# Swapping side chains on a minibinder for exodeoxyribonuclease 7 small subunit

The target is the exodeoxyribonuclease 7 small subunit from Chloroflexota.

Target sequence: MSDINELSFEDAYAELEAIVLKLESGELSLEESVALFERGRRLSEHCQTLLDQAELRVSRLTDDGRLEPMN

Starting binder: MKELKKKAIEAAKKGDKKAEELYKALIEILREWIERLDEKLERIDALAKATNDEGIKAAIEGFKELLEGFKELLEEWIEVLEKLAEVLEKKEQ

Computed backbone of the complex, before any changes:
């Protein structure tokens, strides 16, 4: 099982934010930077997937036909 | 231990051109993801206009704030990658 695929959006977002700060510091070894870039990419992809799912749920809120029974 | 660290450093120096290509590819991917987020924001705005329910509008506003925050995070990531790519480009010149 992939560790990233089990993360909530909040946990994945927090880890991505921490990775960006570490990369921004410029204090990483090359090995650490490569690993963090790859993990950050996977976290971002996971976040994008979760956001796609959330958008679908939001769309269903308006598609329930309960917006307004209008003329 | 020192022998392994020396090998890792030498491999990194040989990989500078590949690292630059990796950073630029990641920047392109991140820009595509930001464009997708902008498209989502446009659709979310349309959904907000389609409802008069204040509870649904509040949920949509919360989701919009989430999308905007994530977009800002990706933009920060691009800035870091652009700085790193610039350093590597200057080494080649």
């Amino acid at each position: 099982m992939s560790d990233i695929n089990e993360l909530s959006f909040e946990d994945a977002y927090a880890e991505l934010e921490a990775i960006v700060l570490k990369l921004e510091s410029g204090e990483l070894s090359l090995e650490e930077s490569v690993a963090l870039f790859e993990r950050g990419r996977r976290l971002s992809e996971h976040c994008q997937t979760l956001l796609d799912q959330a958008e679908l749920r939001v769309s269903r809120l308006t598609d329930d036909g309960r917006l307004e029974p209008m003329n | 231990m020192k022998e392994l660290k020396k090998k890792a450093i030498e491999a990194a120096k040989k990989g500078d051109k590949k690292a630059e290509e990796l950073y630029k590819a990641l920047i392109e991917i991140l820009r595509e993801w930001i464009e997708r987020l902008d498209e989502k924001l446009e659709r979310i705005d349309a959904l907000a206009k389609a409802t008069n329910d204040e509870g649904i509008k509040a949920a949509i506003e919360g989701f919009k704030e989430l999308l905007e925050g994530f977009k800002e995070l990706l933009e920060e990531w691009i800035e870091v990658l652009e700085k790193l790519a610039e350093v590597l480009e200057k080494k080649e010149q």

All structures and effects described here come from computation, and none has been measured in an experiment.

## Step 1: K to I at position 40

The predicted change in binding is a decrease, so the template (the best design so far) remains the starting sequence. K40, on the binder's first helix, forms salt bridges with the target's D52 and E55. With isoleucine there, the complex cannot be placed reliably. A likely reason is that a short, uncharged side chain leaves those acids without their lysine partner.

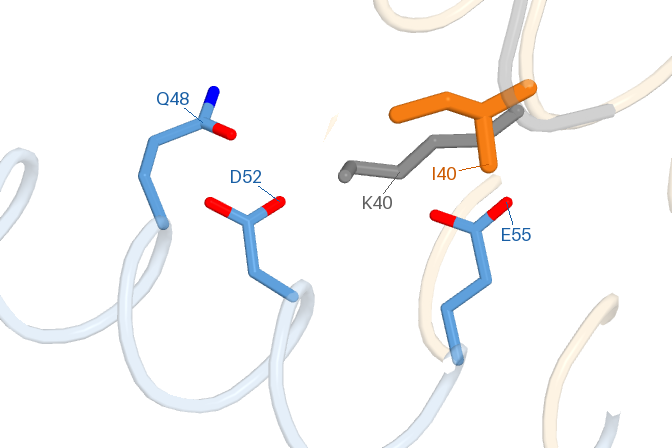
K to I at position 40, overlaid on the earlier pose near Q48, D52 and E55, with the old side chain gray, the new one orange and target residues blue. Dashes in these pictures mark polar contacts in a single prediction; the description keeps to bonds found in a majority of the models.

## Step 2: W to Y at position 33 and K to W at position 40

At first look, this pair seems to hurt predicted binding. In the template, W33 rests against the target's S44 and E45, while K40 pairs with D52 and E55. The variant has no dependable binding geometry. Losing the lysine's charge again is a plausible cause, but the two swaps cannot be judged separately.

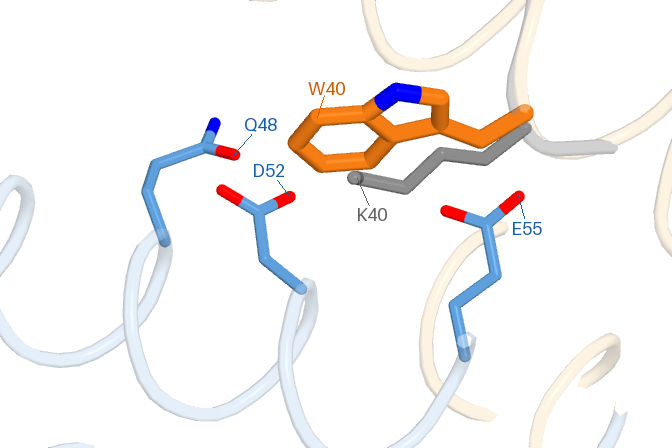
K to W at position 40, overlaid on the earlier pose beside the target's Q48, D52 and E55.

## Step 3: L to A at position 66

This swap is classed as reducing predicted affinity. L66, on the binder's second helix, touches the target's F9 and L51, and the alanine variant gives no trustworthy pose. A lone methyl group is probably too short to cover that hydrophobic patch.

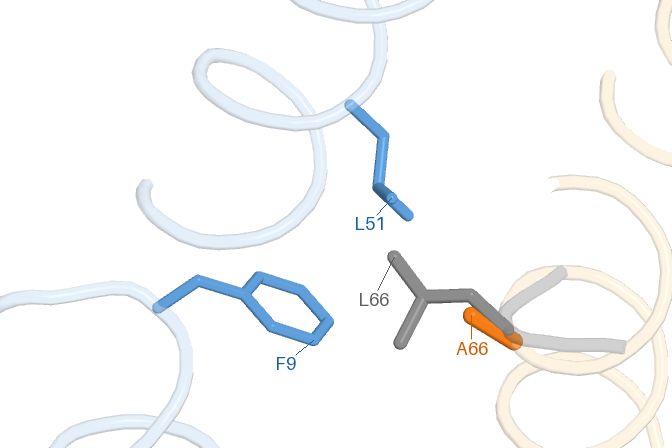
L to A at position 66, overlaid on the earlier pose near the target's F9 and L51.

## Step 4: F to L at position 70

Compared with the template, this produces looser predicted binding. The binder's F70 sits among the target's Y13, S44, C47, Q48 and L51. With leucine, the placement becomes uncertain. Leucine is still hydrophobic, so the pocket seems to need the size or flat shape of a ring as well.

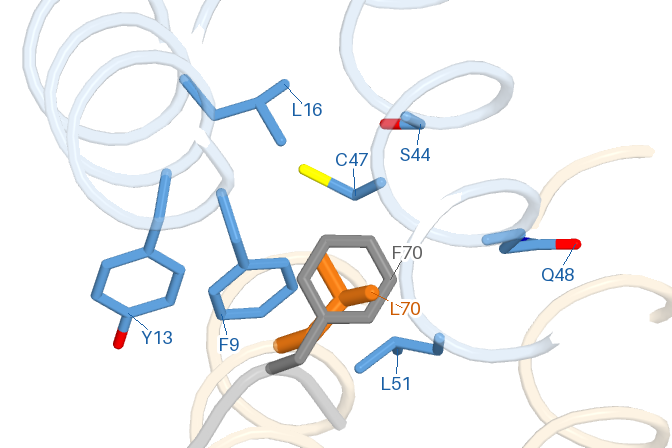
F to L at position 70, with target residues including Y13, C47, Q48 and L51.

## Step 5: F to I at position 63

Here the computed binding goes down. F63, also on the second helix, lies across the target's L51, A54, E55 and V58. The isoleucine variant fails to settle into a convincing complex. Isoleucine is smaller and branches close to the backbone, so it presumably cannot span the same surface.

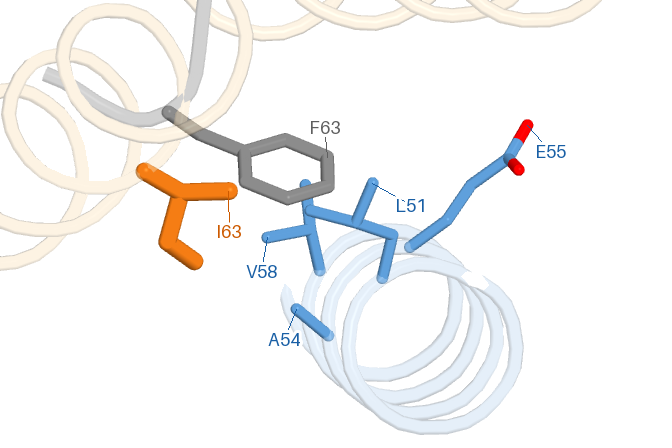
F to I at position 63, beside the target's L51, A54, E55 and V58.

## Step 6: G to K at position 69

This one seems to help predicted binding, and it becomes the template. The binder's G69 offers only a backbone hydrogen bond to the target's Y13, whereas K69 lays its side chain against that tyrosine. Elsewhere, binder W33 reaches target R41 and binder W77 reaches target F37, although binder E76 comes close to the like-charged target E24. The gain may come from covering Y13, from replacing a glycine that tends to destabilize helices, or from both.

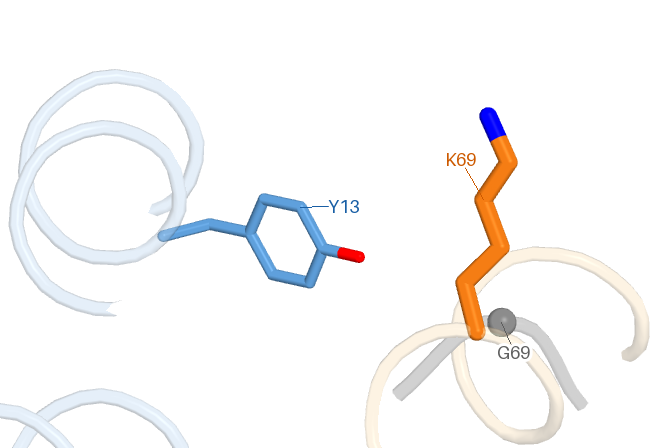
G to K at position 69, next to the target's Y13.

## Step 7: F to W at position 70

The swap is predicted to be affinity-neutral, so F70 stays. Tryptophan keeps the contacts with the target's Y13, L16, S44, C47 and L51, adds F9, and hydrogen bonds to Q48. Meanwhile binder W33 loses target R41, binder L73 loses target V20, and the close approach of like charges disappears. The pocket appears to accept a larger ring, with gains and losses roughly cancelling.

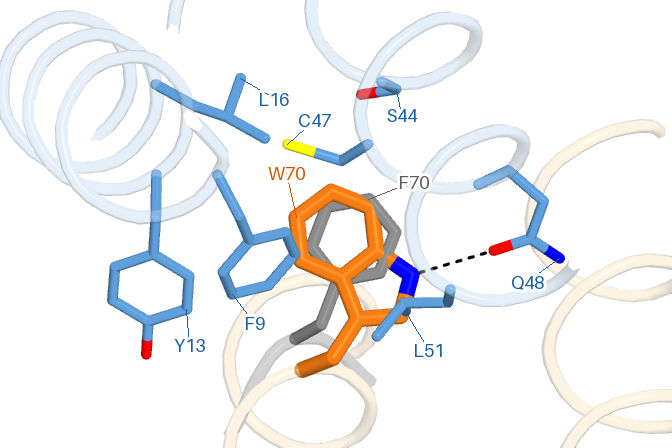
F to W at position 70, with target residues including F9, Y13, Q48 and L51.

## Step 8: T to V at position 51 and L to Y at position 67

Against the template, the pair gives much looser predicted binding. The binder's T51 lies in a loop and has no consistent contact with the target, while its L67 touches the target's L51. No reliable complex emerges for the variant. Tyrosine might crowd the interface, or valine might disturb the loop by removing a hydroxyl group, and this step cannot tell which matters.

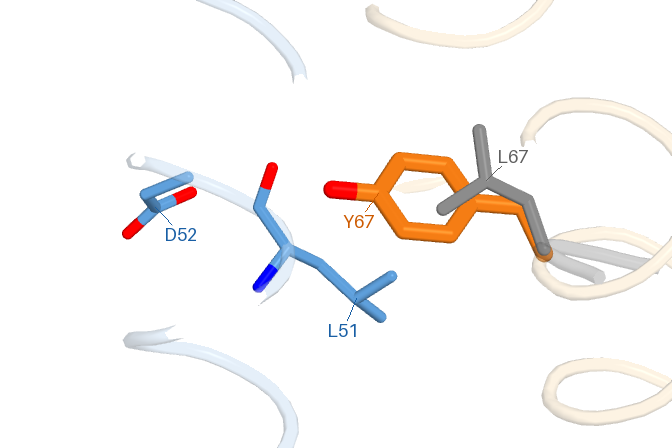
L to Y at position 67, overlaid on the earlier pose near the target's L51 and D52.

## Step 9: F to Q at position 70

The modelled effect is a drop in binding. Glutamine replaces the ring that fills the space between the target's Y13, L16, S44, C47, Q48 and L51, and the pose is again uncertain. With leucine and glutamine both faring worse and tryptophan holding level, the simplest reading is that this position needs a large aromatic side chain.

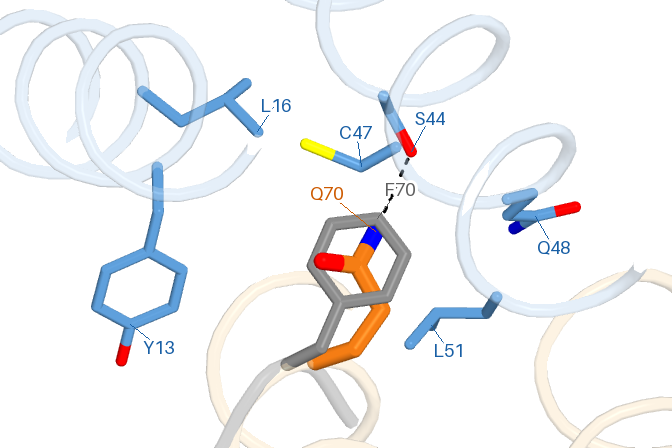
F to Q at position 70, with target residues including Y13, L16, C47 and L51.

## Step 10: W to N at position 33

The prediction suggests this helps binding, and N33 joins the template. W33 leans on the target's R41, S44, E45 and Q48, all polar or charged. Asparagine hydrogen bonds to S44 and stays against Q48, where it also makes a hydrogen bond involving backbone. A small amide plausibly suits this polar surface better than a bulky ring.

The binder's F70 also gains target F9. Its K40 now rests against target D52 and E55 but loses the salt bridge to E55, so the benefit may not be purely local.

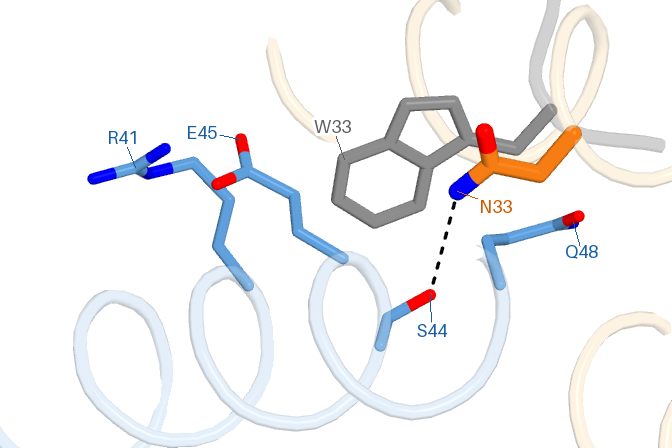
W to N at position 33, beside the target's R41, S44, E45 and Q48.

## Step 11: I to Y at position 44

This counts as affinity-reducing in the prediction, and I44 stays. On the binder's first helix, I44 only grazes the target's E55 and V58. Tyrosine contacts both more fully and hydrogen bonds to E55, and binder K40 regains its salt bridge to that residue.

However, binder N33 loses its hydrogen bond to target S44, K40 loses its packing against target L51 and D52, and binder E76 approaches the like-charged target E17. The larger ring may improve its own surroundings while shifting the rest of the interface.

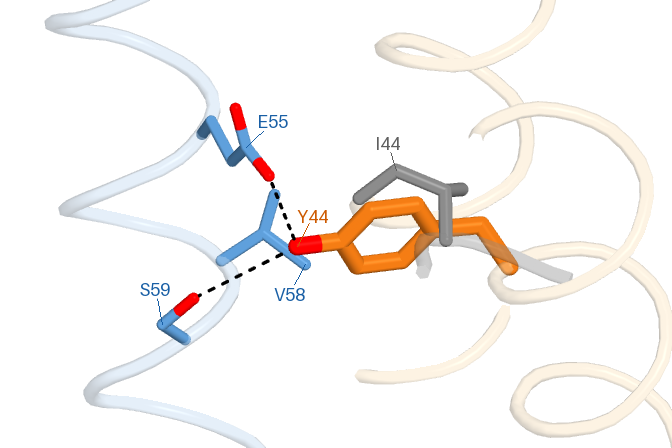
I to Y at position 44, near the target's E55, V58 and S59.

## Step 12: L to R at position 66

Relative to the template, this produces tighter predicted binding, and it is carried forward. R66 keeps the leucine's contacts with the target's F9 and L51 and adds a salt bridge to E10. Arginine's hydrocarbon stem can apparently cover the patch while its charged tip reaches the neighboring acid. That fits step 3, since alanine offers neither the reach nor the charge.

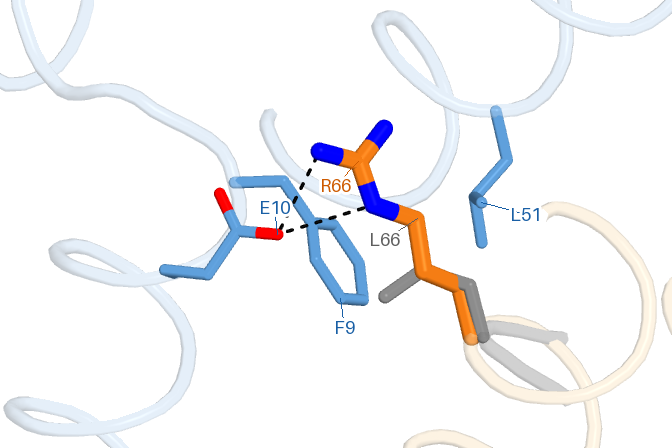
L to R at position 66, with the target's F9, E10 and L51.

## Step 13: W to D at position 77

The predicted change is a large decrease in binding. W77, on the binder's second helix, nestles among the target's L16, V20, L23, F37 and G40. Aspartate retains only V20. It probably leaves a cavity and puts a negative charge on a hydrophobic surface, where little can compensate for the water it sheds.

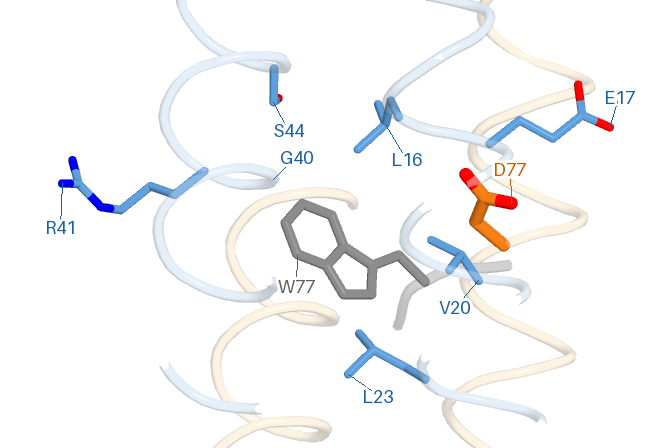
W to D at position 77, with target residues including L16, V20, L23 and G40.

## Step 14: L to G at position 26 and L to D at position 30

This pair seems to help predicted binding a great deal, and both swaps enter the template. Beforehand, L26 on the binder's first helix touches the target's F37, and the binder's L30 has no lasting contact. Afterward, G26 makes a backbone hydrogen bond to the target's R41, and D30 forms a salt bridge with the same arginine.

On the second helix, F63, L84 and L88 pick up the target's V58, L23 and L30 respectively, while L73 loses target V20. Glycine may make room for R41 as aspartate supplies the opposite charge, but neither swap is tested alone, so the credit belongs to the pair.

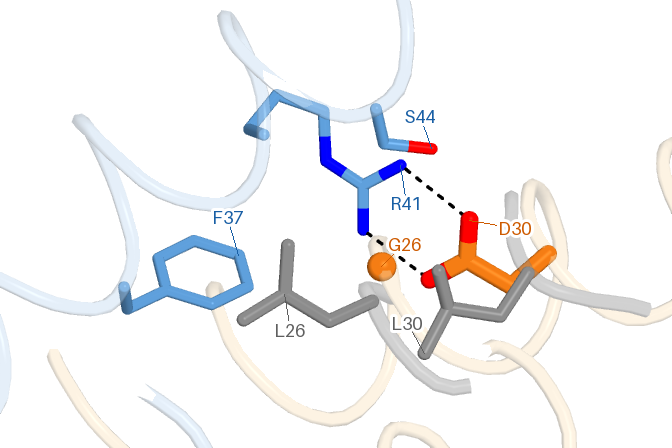
L to G at position 26 and L to D at position 30, near the target's F37, R41 and S44.

## Step 15: L to R at position 47

The computed classification is affinity-neutral, and L47 is retained. Late in the binder's first helix, L47 just brushes the target's V58, S59 and T62. Arginine lies against S59 and T62, hydrogen bonds to T62 and forms a salt bridge with D63. These new contacts bring no clear benefit, perhaps because water competes for them at the edge of the interface.

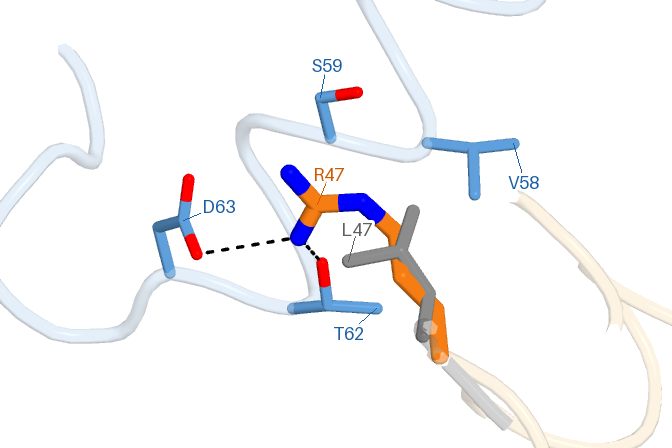
L to R at position 47, beside the target's V58, S59, T62 and D63.

## Step 16: K to F at position 69

Compared with the template, this gives equivalent predicted binding, so K69 stays. Both residues make a backbone hydrogen bond to the target's Y13 and rest against it. The gain in step 6 therefore probably owes little to lysine's charge, and more to having a substantial side chain in place of glycine.

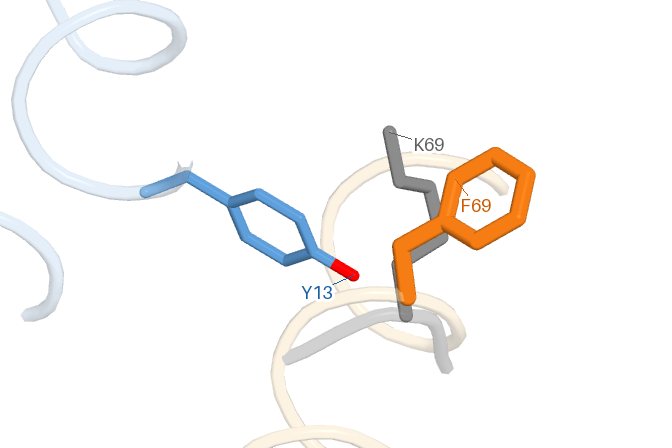
K to F at position 69, next to the target's Y13.

## Step 17: L to I at position 67 and L to G at position 84

Predicted binding decreases, and neither swap is kept. The binder's I67 touches the target's L51 just as leucine does, but G84 gives up the contact that L84 makes with target L23. Binder R36 gains a salt bridge to target D52, and binder I44 shifts from target V58 to E55. The lost packing and a new glycine in the second helix are reasonable suspects, though isoleucine could also contribute.

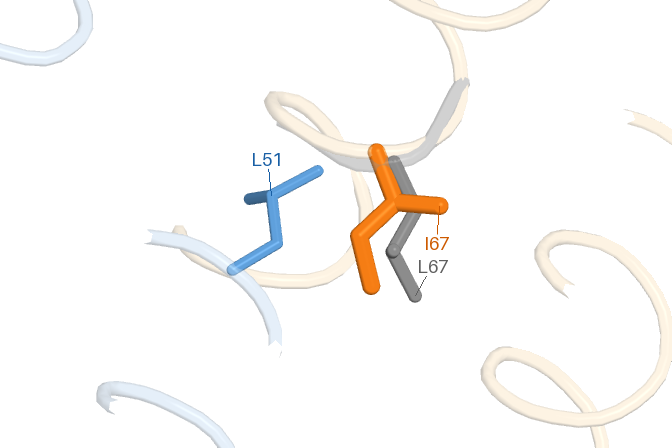
L to I at position 67, beside the target's L51.

## Step 18: L to W at position 73

This seems neutral for predicted binding, and the template is unchanged. The binder's L73 touches the target's Y13, L16 and E17. Tryptophan keeps Y13 and L16, trades E17 for V20 and S44, and hydrogen bonds to the backbone of L16.

Binder R66 and F70 gain target L51 and L16 respectively, while binder W77 and L84 lose target L16 and L23. The bigger ring appears mainly to redistribute the packing.

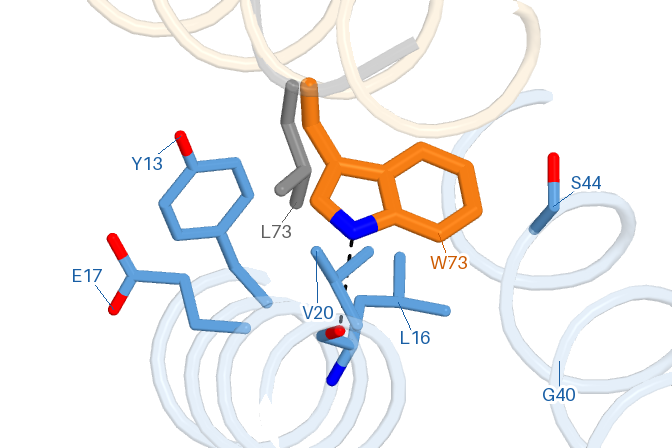
L to W at position 73, with target residues including Y13, L16, V20 and S44.

## The best design and what the target wants

The best design comes from step 14 and differs from the start by G26, D30, N33, R66 and K69. It is predicted to bind far better than the starting binder, with a confidently modelled interface.

Final binder: MKELKKKAIEAAKKGDKKAEELYKAGIEIDRENIERLDEKLERIDALAKATNDEGIKAAIEGFKERLEKFKELLEEWIEVLEKLAEVLEKKEQ

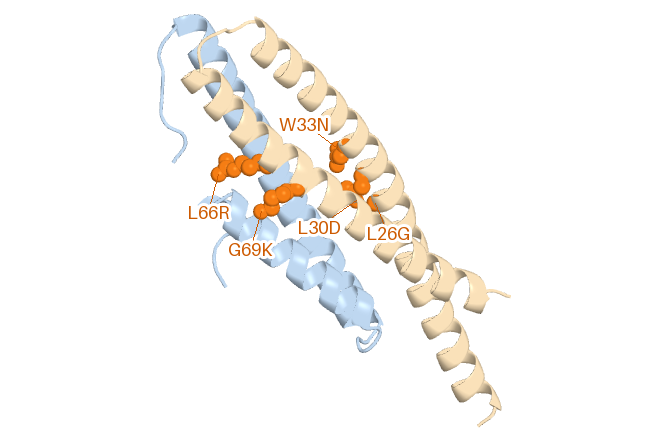
The whole final complex, with the target pale blue, the binder pale orange and the side chains that differ from the start as orange spheres.

The predictions favor large aromatic anchors along the binder's second helix: F63 over the target's L51 and V58, F or W at position 70 near C47 and L51, and W77 among L16, V20, L23 and F37. Binder leucines 67, 73 and 84 fill in around them. Position 69 does equally well with K or F against target Y13, and position 66 does best with arginine, which reaches both target F9 and E10.

On the first helix, the predictions favor matching the target's polar surface. That means K40 facing target D52 and E55, a small amide at position 33 beside target Q48, and the G26 and D30 pair meeting target R41.

They argue against replacing the aromatic anchors with smaller or polar residues, trimming position 66 to alanine, or making position 40 hydrophobic. Extra contacts alone are a poor guide: larger side chains at binder positions 47, 70 and 73 leave predicted binding about the same, and tyrosine at position 44 weakens it.